Design review of a minibinder against PhaE

The starting design is a 71-residue minibinder whose two helices, joined by a short loop, lie against a largely helical site on PhaE, a poly(3-hydroxyalkanoate) polymerase subunit from Candidatus Parvarchaeota. All structures and binding outcomes here are computer predictions, not measurements.

Target: MDINLKKPKKSDLDSLASTIKTFGAVTTPYLENAISFSNLYKTTGLESYRKEAIENVNSFEHIMRLYSVSLQEMLKDLTGFIKETVKEITYDSLSGEFHDRLEGLLEETTRPIDLSYLKTYKEYMENLKEDKSGYRENVKLLEKTKEDFYNYIKNTSSNLSDVIKSLFTEE

Starting design: KKKKKKKKKLLKLIREYLYFVFKAFQKLLKALLEMDPKKSFKEFSSFFSEIFSEFKKMRKIFLAAAAKAAK

Modelled complex:
């Protein structure tokens, strides 16, 4: 396929950072729903709410896995492309500051968000058929994951913006 | 002086690759927004795999062009 034609403007690339924020906005509701259904299960005891809570956690996990094999791989390829293709010219062509910012982006975007809290949450919910005593602490696992995801999105978006800015000032 | 020309060409390729990444991610995000949460994960995962396969082909083209530019 021929990648044509119009040279990207900075504003075109800045939209990538905002698209990361939109990804966060589309994905966060699964954790919010899980929290809401967990609280409804507490209040009512209805098993459908427990099942809905678990399903929303499963959906969040699946979306994060697909995010990892798509966007993270592309950003990892970009870093590899720069390191291997530019290695003869990195000392002479690109500033150390730009290289450091790209490394920072790679580290942030390829470091998986810690989903172990979600595993623990699901183990509690699957084993709580008759005893609901631990579920308040269990919901805190979802809230922690939501906070970590928010920070992940914020940091990734900011790092992309910094790389894009450096890319246009490097010239 | 040859270094400056290589730098300009390389920066152009990096900008184009980031634009490609942006367009690819927009496509994936649009698919996520249209996904019915009641549909099976299997359908969702298969859809991503097809899109990602196309992007890997374009990645090879960019890397080949970048390697030529570095010489």
């Amino acid at each position: 396929m021929d990648i044509n034609l119009k040279k990207p403007k900075k504003s075109d690339l800045d939209s990538l950072a905002s698209t990361i924020k939109t990804f966060g906005a589309v994905t966060t509701p699964y954790l919010e729903n899980a929290i809401s259904f967990s609280n409804l299960y507490k209040t009512t005891g209805l098993e459908s709410y427990r099942k809905e809570a678990i399903e929303n956690v499963n959906s969040f996990e699946h979306i994060m896995r697909l995010y990892s094999v798509s966007l993270q791989e592309m950003l990892k390829d970009l870093t590899g492309f720069i390191k291997e293709t530019v290695k003869e010219i990195t000392y002479d062509s690109l500033s150390g500051e730009f290289h450091d910012r790209l490394e920072g982006l790679l580290e942030e975007t390829t470091r998986p968000i810690d989903l172990s809290y979600l595993k623990t949450y699901k183990e509690y919910m699957e084993n709580l058929k008759e005893d609901k005593s631990g579920y308040r602490e269990n919901v805190k696992l979802l809230e922690k994951t939501k906070e970590d995801f928010y920070n992940y999105i914020k940091n990734t978006s900011s790092n992309l913006s910094d790389v894009i800015k450096s890319l246009f000032t490097e010239e | 002086k040859k270094k400056k020309k290589k730098k300009k060409k390389l920066l152009k390729l990096i900008r184009e690759y980031l634009y490609f990444v942006f367009k690819a991610f927009q496509k994936l995000l649009k698919a996520l927004l249209e996904m019915d949460p009641k549909k099976s994960f299997k359908e969702f995962s298969s859809f991503f795999s097809e899109i990602f396969s196309e992007f890997k082909k374009m990645r090879k083209i960019f890397l080949a062009a970048a390697a030529k530019a570095a010489k």

On binder helix 1, I14, L18, F25 and L29 cover a hydrophobic surface running from target I82 and L167 to F23. Helix 2 sets F41 against target H62 and L66, F52 and F55 against target M74, and R59 in a salt bridge with target D77. Each variant edits the reference, meaning the best binder design so far.

1. With L13M+I14A in helix 1 and F41L in helix 2, predicted affinity falls. Alanine shortens a side chain that rests on target F81, I82 and L167, and leucine replaces the ring beside target H62 and L66. Binder L13 only grazes target F81. Lost packing is plausible, but the variant has no reliable pose to confirm it.

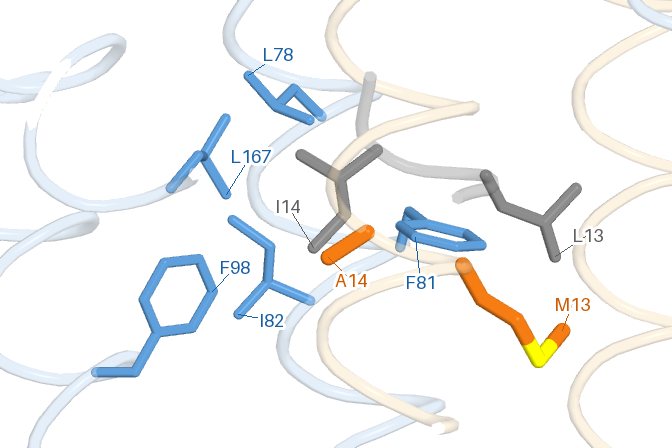
I14A and L13M near target F81, I82 and L167, with old side chains gray, new ones orange and target residues blue. These views use one predicted model apiece and draw its polar contacts as dashes; the text goes by what most predictions agree on, which may be fewer bonds.

2. K6W+K12E+R15E+F62L, mostly in helix 1, is expected to be a weaker binder. Of the original residues, R15 is the most engaged, hydrogen bonding to the target L167 backbone and pairing with target E171. Glutamate could turn that attraction into repulsion, though the new pose is uncertain and no edit is isolated.

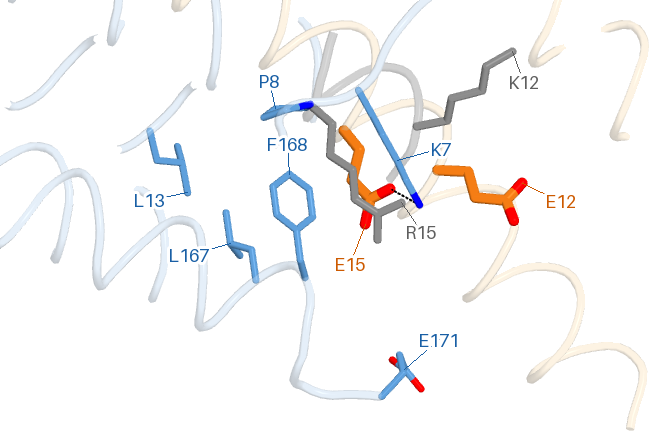
R15E and K12E, with target L167, F168 and E171.

3. Predicted affinity drops for L11Y+I14D+A24K+F41Y, which spans both helices. Charges replace I14, in the hydrophobic patch around target F81, and A24, next to target M74. Burying either could be costly, but the binder cannot be placed with confidence.

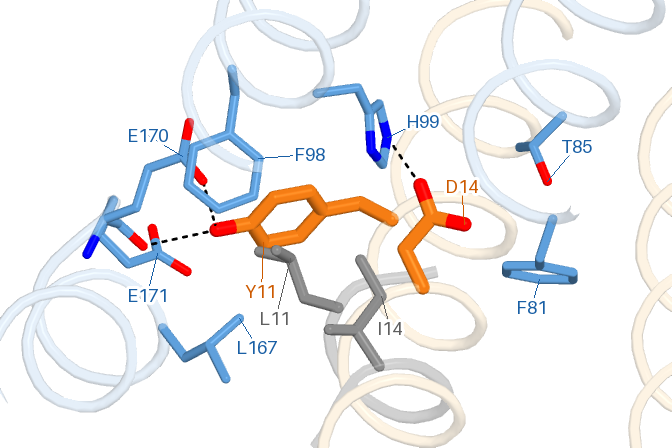
I14D and L11Y, with target F81, L167 and E170.

4. F25N, in helix 1, raises predicted affinity and becomes the reference. Phenylalanine lies against target L16, T19, I20 and L71. Asparagine keeps the first of these contacts and hydrogen bonds to target Y67, which binder L29 now also reaches. A small polar group seems to suit the tyrosine hydroxyl better than a bulky ring does.

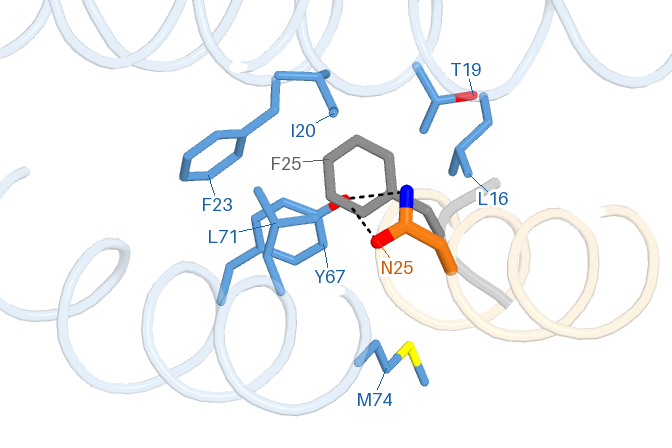
F25N among target L16, T19, Y67 and L71.

5. K7H+L11R+L13V+F41I, concentrated early in helix 1, is expected to be a much weaker binder. In the reference, binder K7 and L11 both touch target I89 and E170, with K7 forming a salt bridge to the latter. A mostly neutral histidine might lose that pairing, but without a dependable pose the cause stays open.

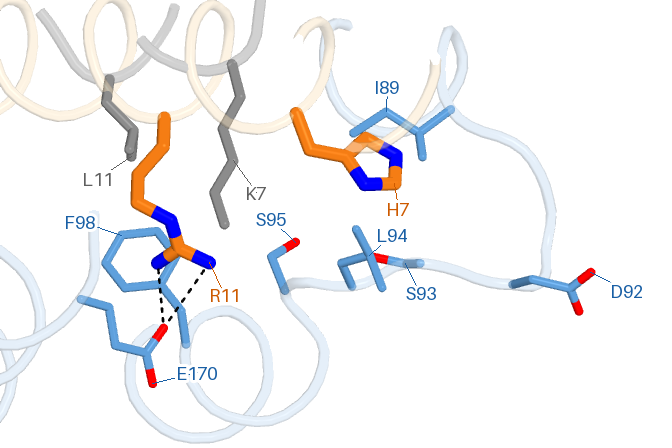
K7H and L11R near target I89, S93 and E170.

6. Predicted affinity falls with Y19R in helix 1. Tyrosine spreads across target P8, D12 and L13, whereas arginine keeps only the proline contact and forms no salt bridge with the aspartate. This surface appears to favor a broad ring over a complementary charge.

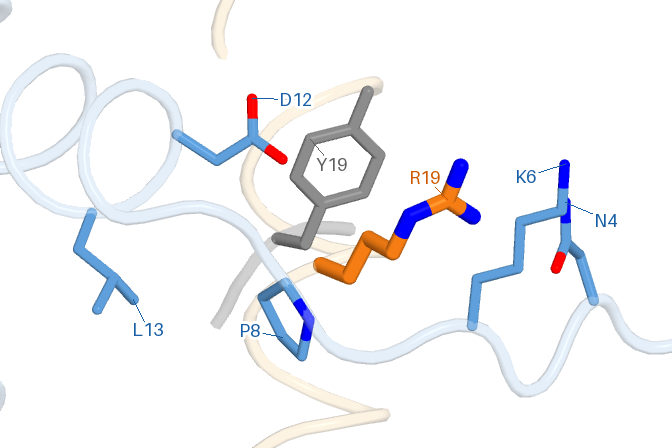
Y19R beside target P8, D12 and L13.

7. For L13Y+E54F+L63A, across both helices, predicted affinity falls sharply. Binder L63 originally leans on target F81, which binder L13 skims, while E54 has no steady partner. Trimming L63 may sacrifice packing, but these contacts hardly explain so large a loss, and the new pose is unresolved.

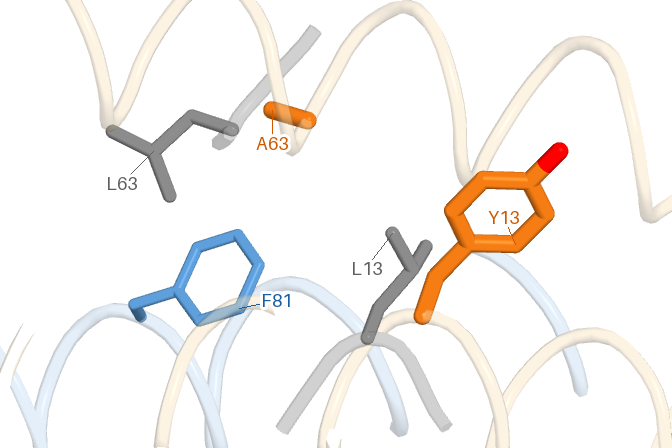
L63A and L13Y around target F81.

8. F52E, in helix 2, gives a weaker predicted binder. The ring covers target S70, E73 and M74, while glutamate only brushes target V69 and M74. The likely costs are reduced nonpolar contact and a negative charge near target E73.

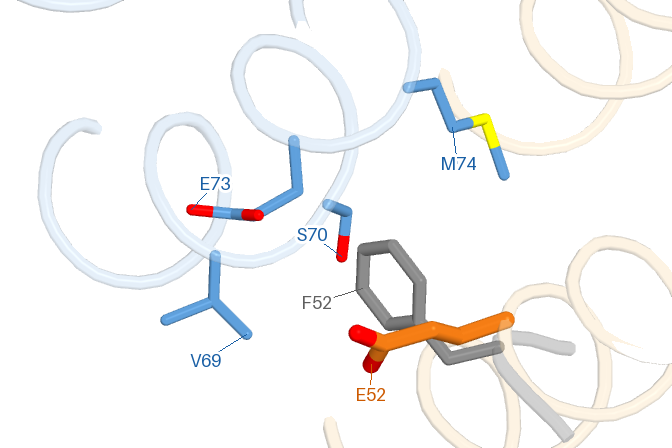
F52E with target V69, S70, E73 and M74.

9. M35Y+F44Y+F55Y, in the loop and helix 2, is expected to be a stronger binder, and all three edits carry forward. Y55 retains packing against target M74 and D77 and adds a hydrogen bond to the aspartate. Y44 still meets target L66, and Y35 has no steady contact at this stage. The new bond is an appealing explanation, although F55Y is not tested alone.

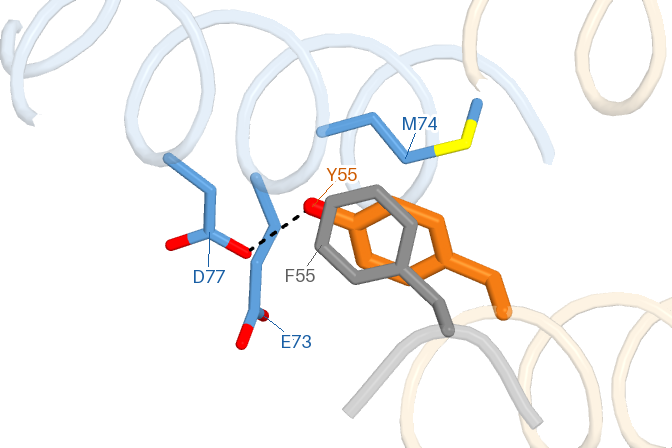
F55Y beside target E73, M74 and D77.

10. L18E+P37R+F48M, spread over both helices and the loop, leaves predicted affinity about level, so the reference stands. E18 still reaches target L78 and I164, and R37 finds no stable partner. M48 trades the ring's packing against target L66 and Y67 for a glancing contact with target S70. The contacts do not explain why a charge is tolerated in the hydrophobic surroundings of position 18.

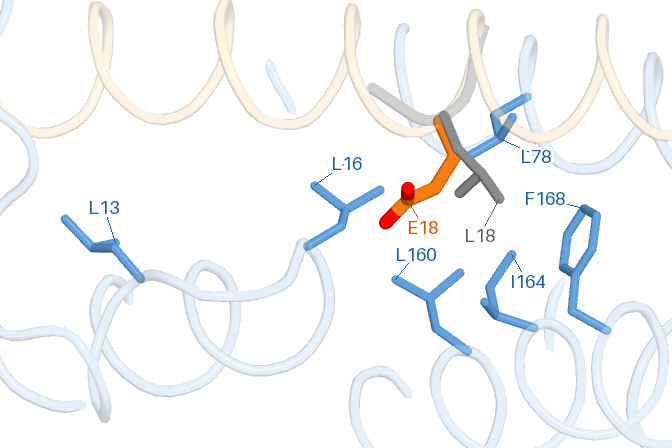
L18E among target L13, L16, L78 and I164.

11. Predicted affinity rises with F52M in helix 2, making this the reference. Methionine holds target S70 and M74, and binder V21 and L32 gain contacts with target M74 and Y67, respectively. Taken with F52E, this suggests that the site prefers a nonpolar side chain and accommodates a flexible one better than a ring.

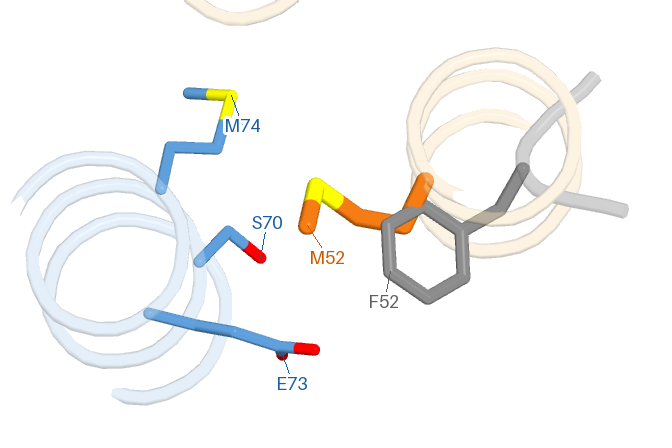
F52M with target S70, E73 and M74.

12. Y17Q+F48M+M52Q, across both helices, lowers predicted affinity greatly. Q17 keeps contact with target L78 and F81, but M48 loses target Y67, and Q52 only skims target M74 and its neighbors. The bonds from binder Y55 to target D77 and from binder K56 to target E73 also disappear. Polarity at position 52 may again be unfavorable, though the other edits could contribute.

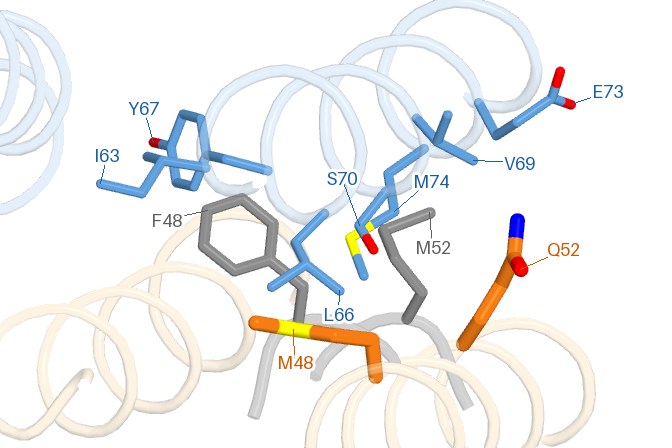
M52Q and F48M near target L66, Y67, S70 and M74.

13. E16L+F22Y in helix 1, together with F41E+K56R in helix 2, yields a stronger predicted binder and the new reference. Binder L16 settles against target P8, where glutamate had only faint contacts near the target's N-terminus. Y22 keeps target L16 and exchanges target L160 and I164 for S15 and T19, polar neighbors that may suit its hydroxyl. E41 adds a hydrogen bond to target H62, and R56 preserves the salt bridge to target E73. The gain belongs to the set as a whole.

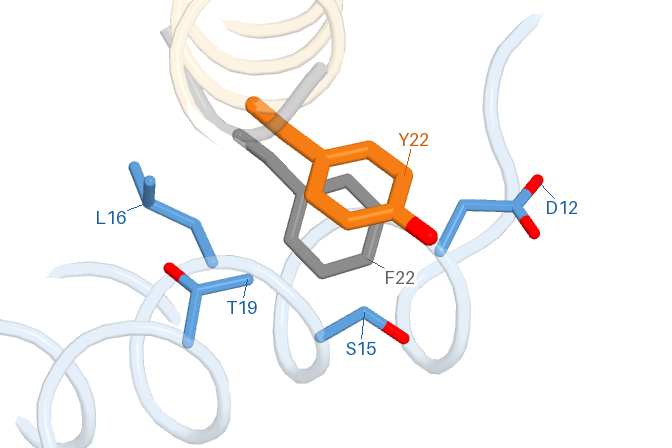
F22Y near target S15, L16 and T19, with the old binder laid onto the new pose.

14. Predicted affinity falls steeply with V21T+D36I+A70I, in helix 1, the loop and helix 2, respectively. Position 21 shifts from target L16 to L78, while binder R15 and L18 lose target L13 and binder L16 loses target P8. I36 gains packing against target P29, Y30 and I63, and position 70 stays on target E88. The added loop contacts may come at the expense of how helix 1 sits.

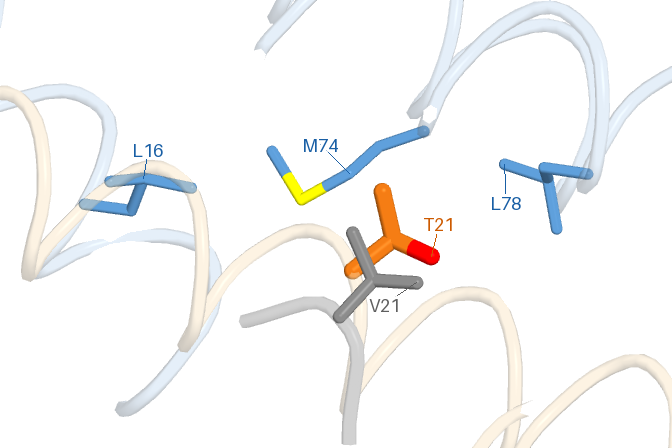
V21T with target L16, M74 and L78.

15. E41R, in helix 2, leaves predicted affinity essentially unchanged and is not kept. Arginine still lies against target H62 but loses the hydrogen bond. Neither that bond nor the sign of the charge seems decisive.

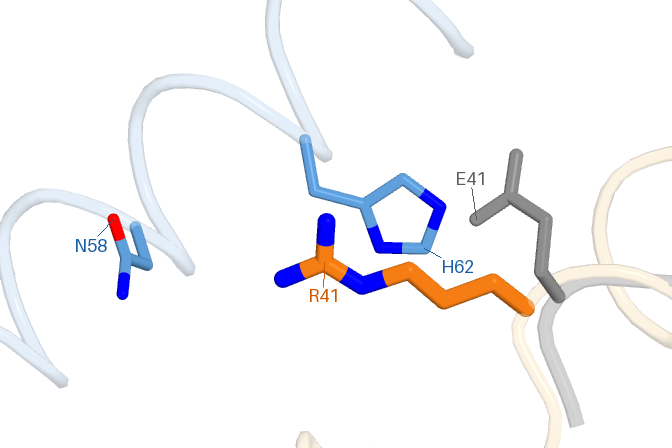
E41R beside target N58 and H62.

The best design is variant 13, which carries E16L+F22Y+F25N+M35Y+F41E+F44Y+F52M+F55Y+K56R and is expected to be a far stronger binder than the start. In its confidently modelled interface, binder N25 hydrogen bonds to target T19 and Y67, and binder Y35 to target H62.

Final design: KKKKKKKKKLLKLIRLYLYFVYKANQKLLKALLEYDPKKSEKEYSSFFSEIMSEYRKMRKIFLAAAAKAAK

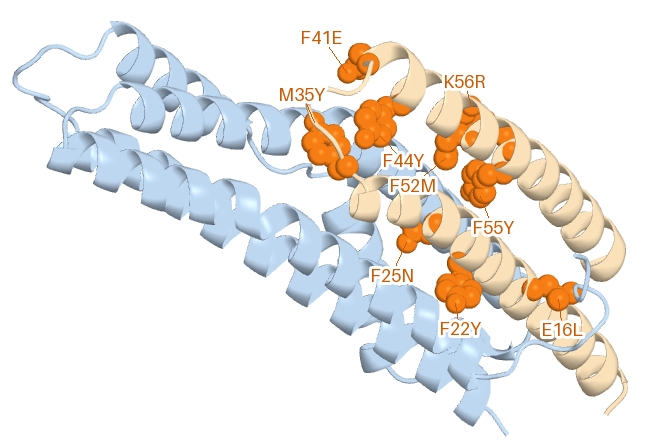
The final complex, with the target pale blue, the binder pale orange and side chains that differ from the start as orange spheres.

Against this target, the predictions favor a long hydrophobic face with well-placed polar groups. Binder I14 and Y17 cover the patch around target F81, while binder L29, L32 and F48 cover the region of target F23, L66 and Y67. Single edits give the firmest preferences on the binder: a small hydrogen-bonding residue at 25, a flexible nonpolar one at 52, and tyrosine over arginine at 19. Grouped edits and modelled contacts support tyrosines at 22 and 55, arginine at 15, and positive charges at 56 and 59 facing target E73 and D77. Position 41 accepts either charge. The predictions disfavor an acidic residue at 52 and, less certainly, glutamine there, a shortened or charged residue at 14, and changes that loosen helix 1 from target P8 and L13.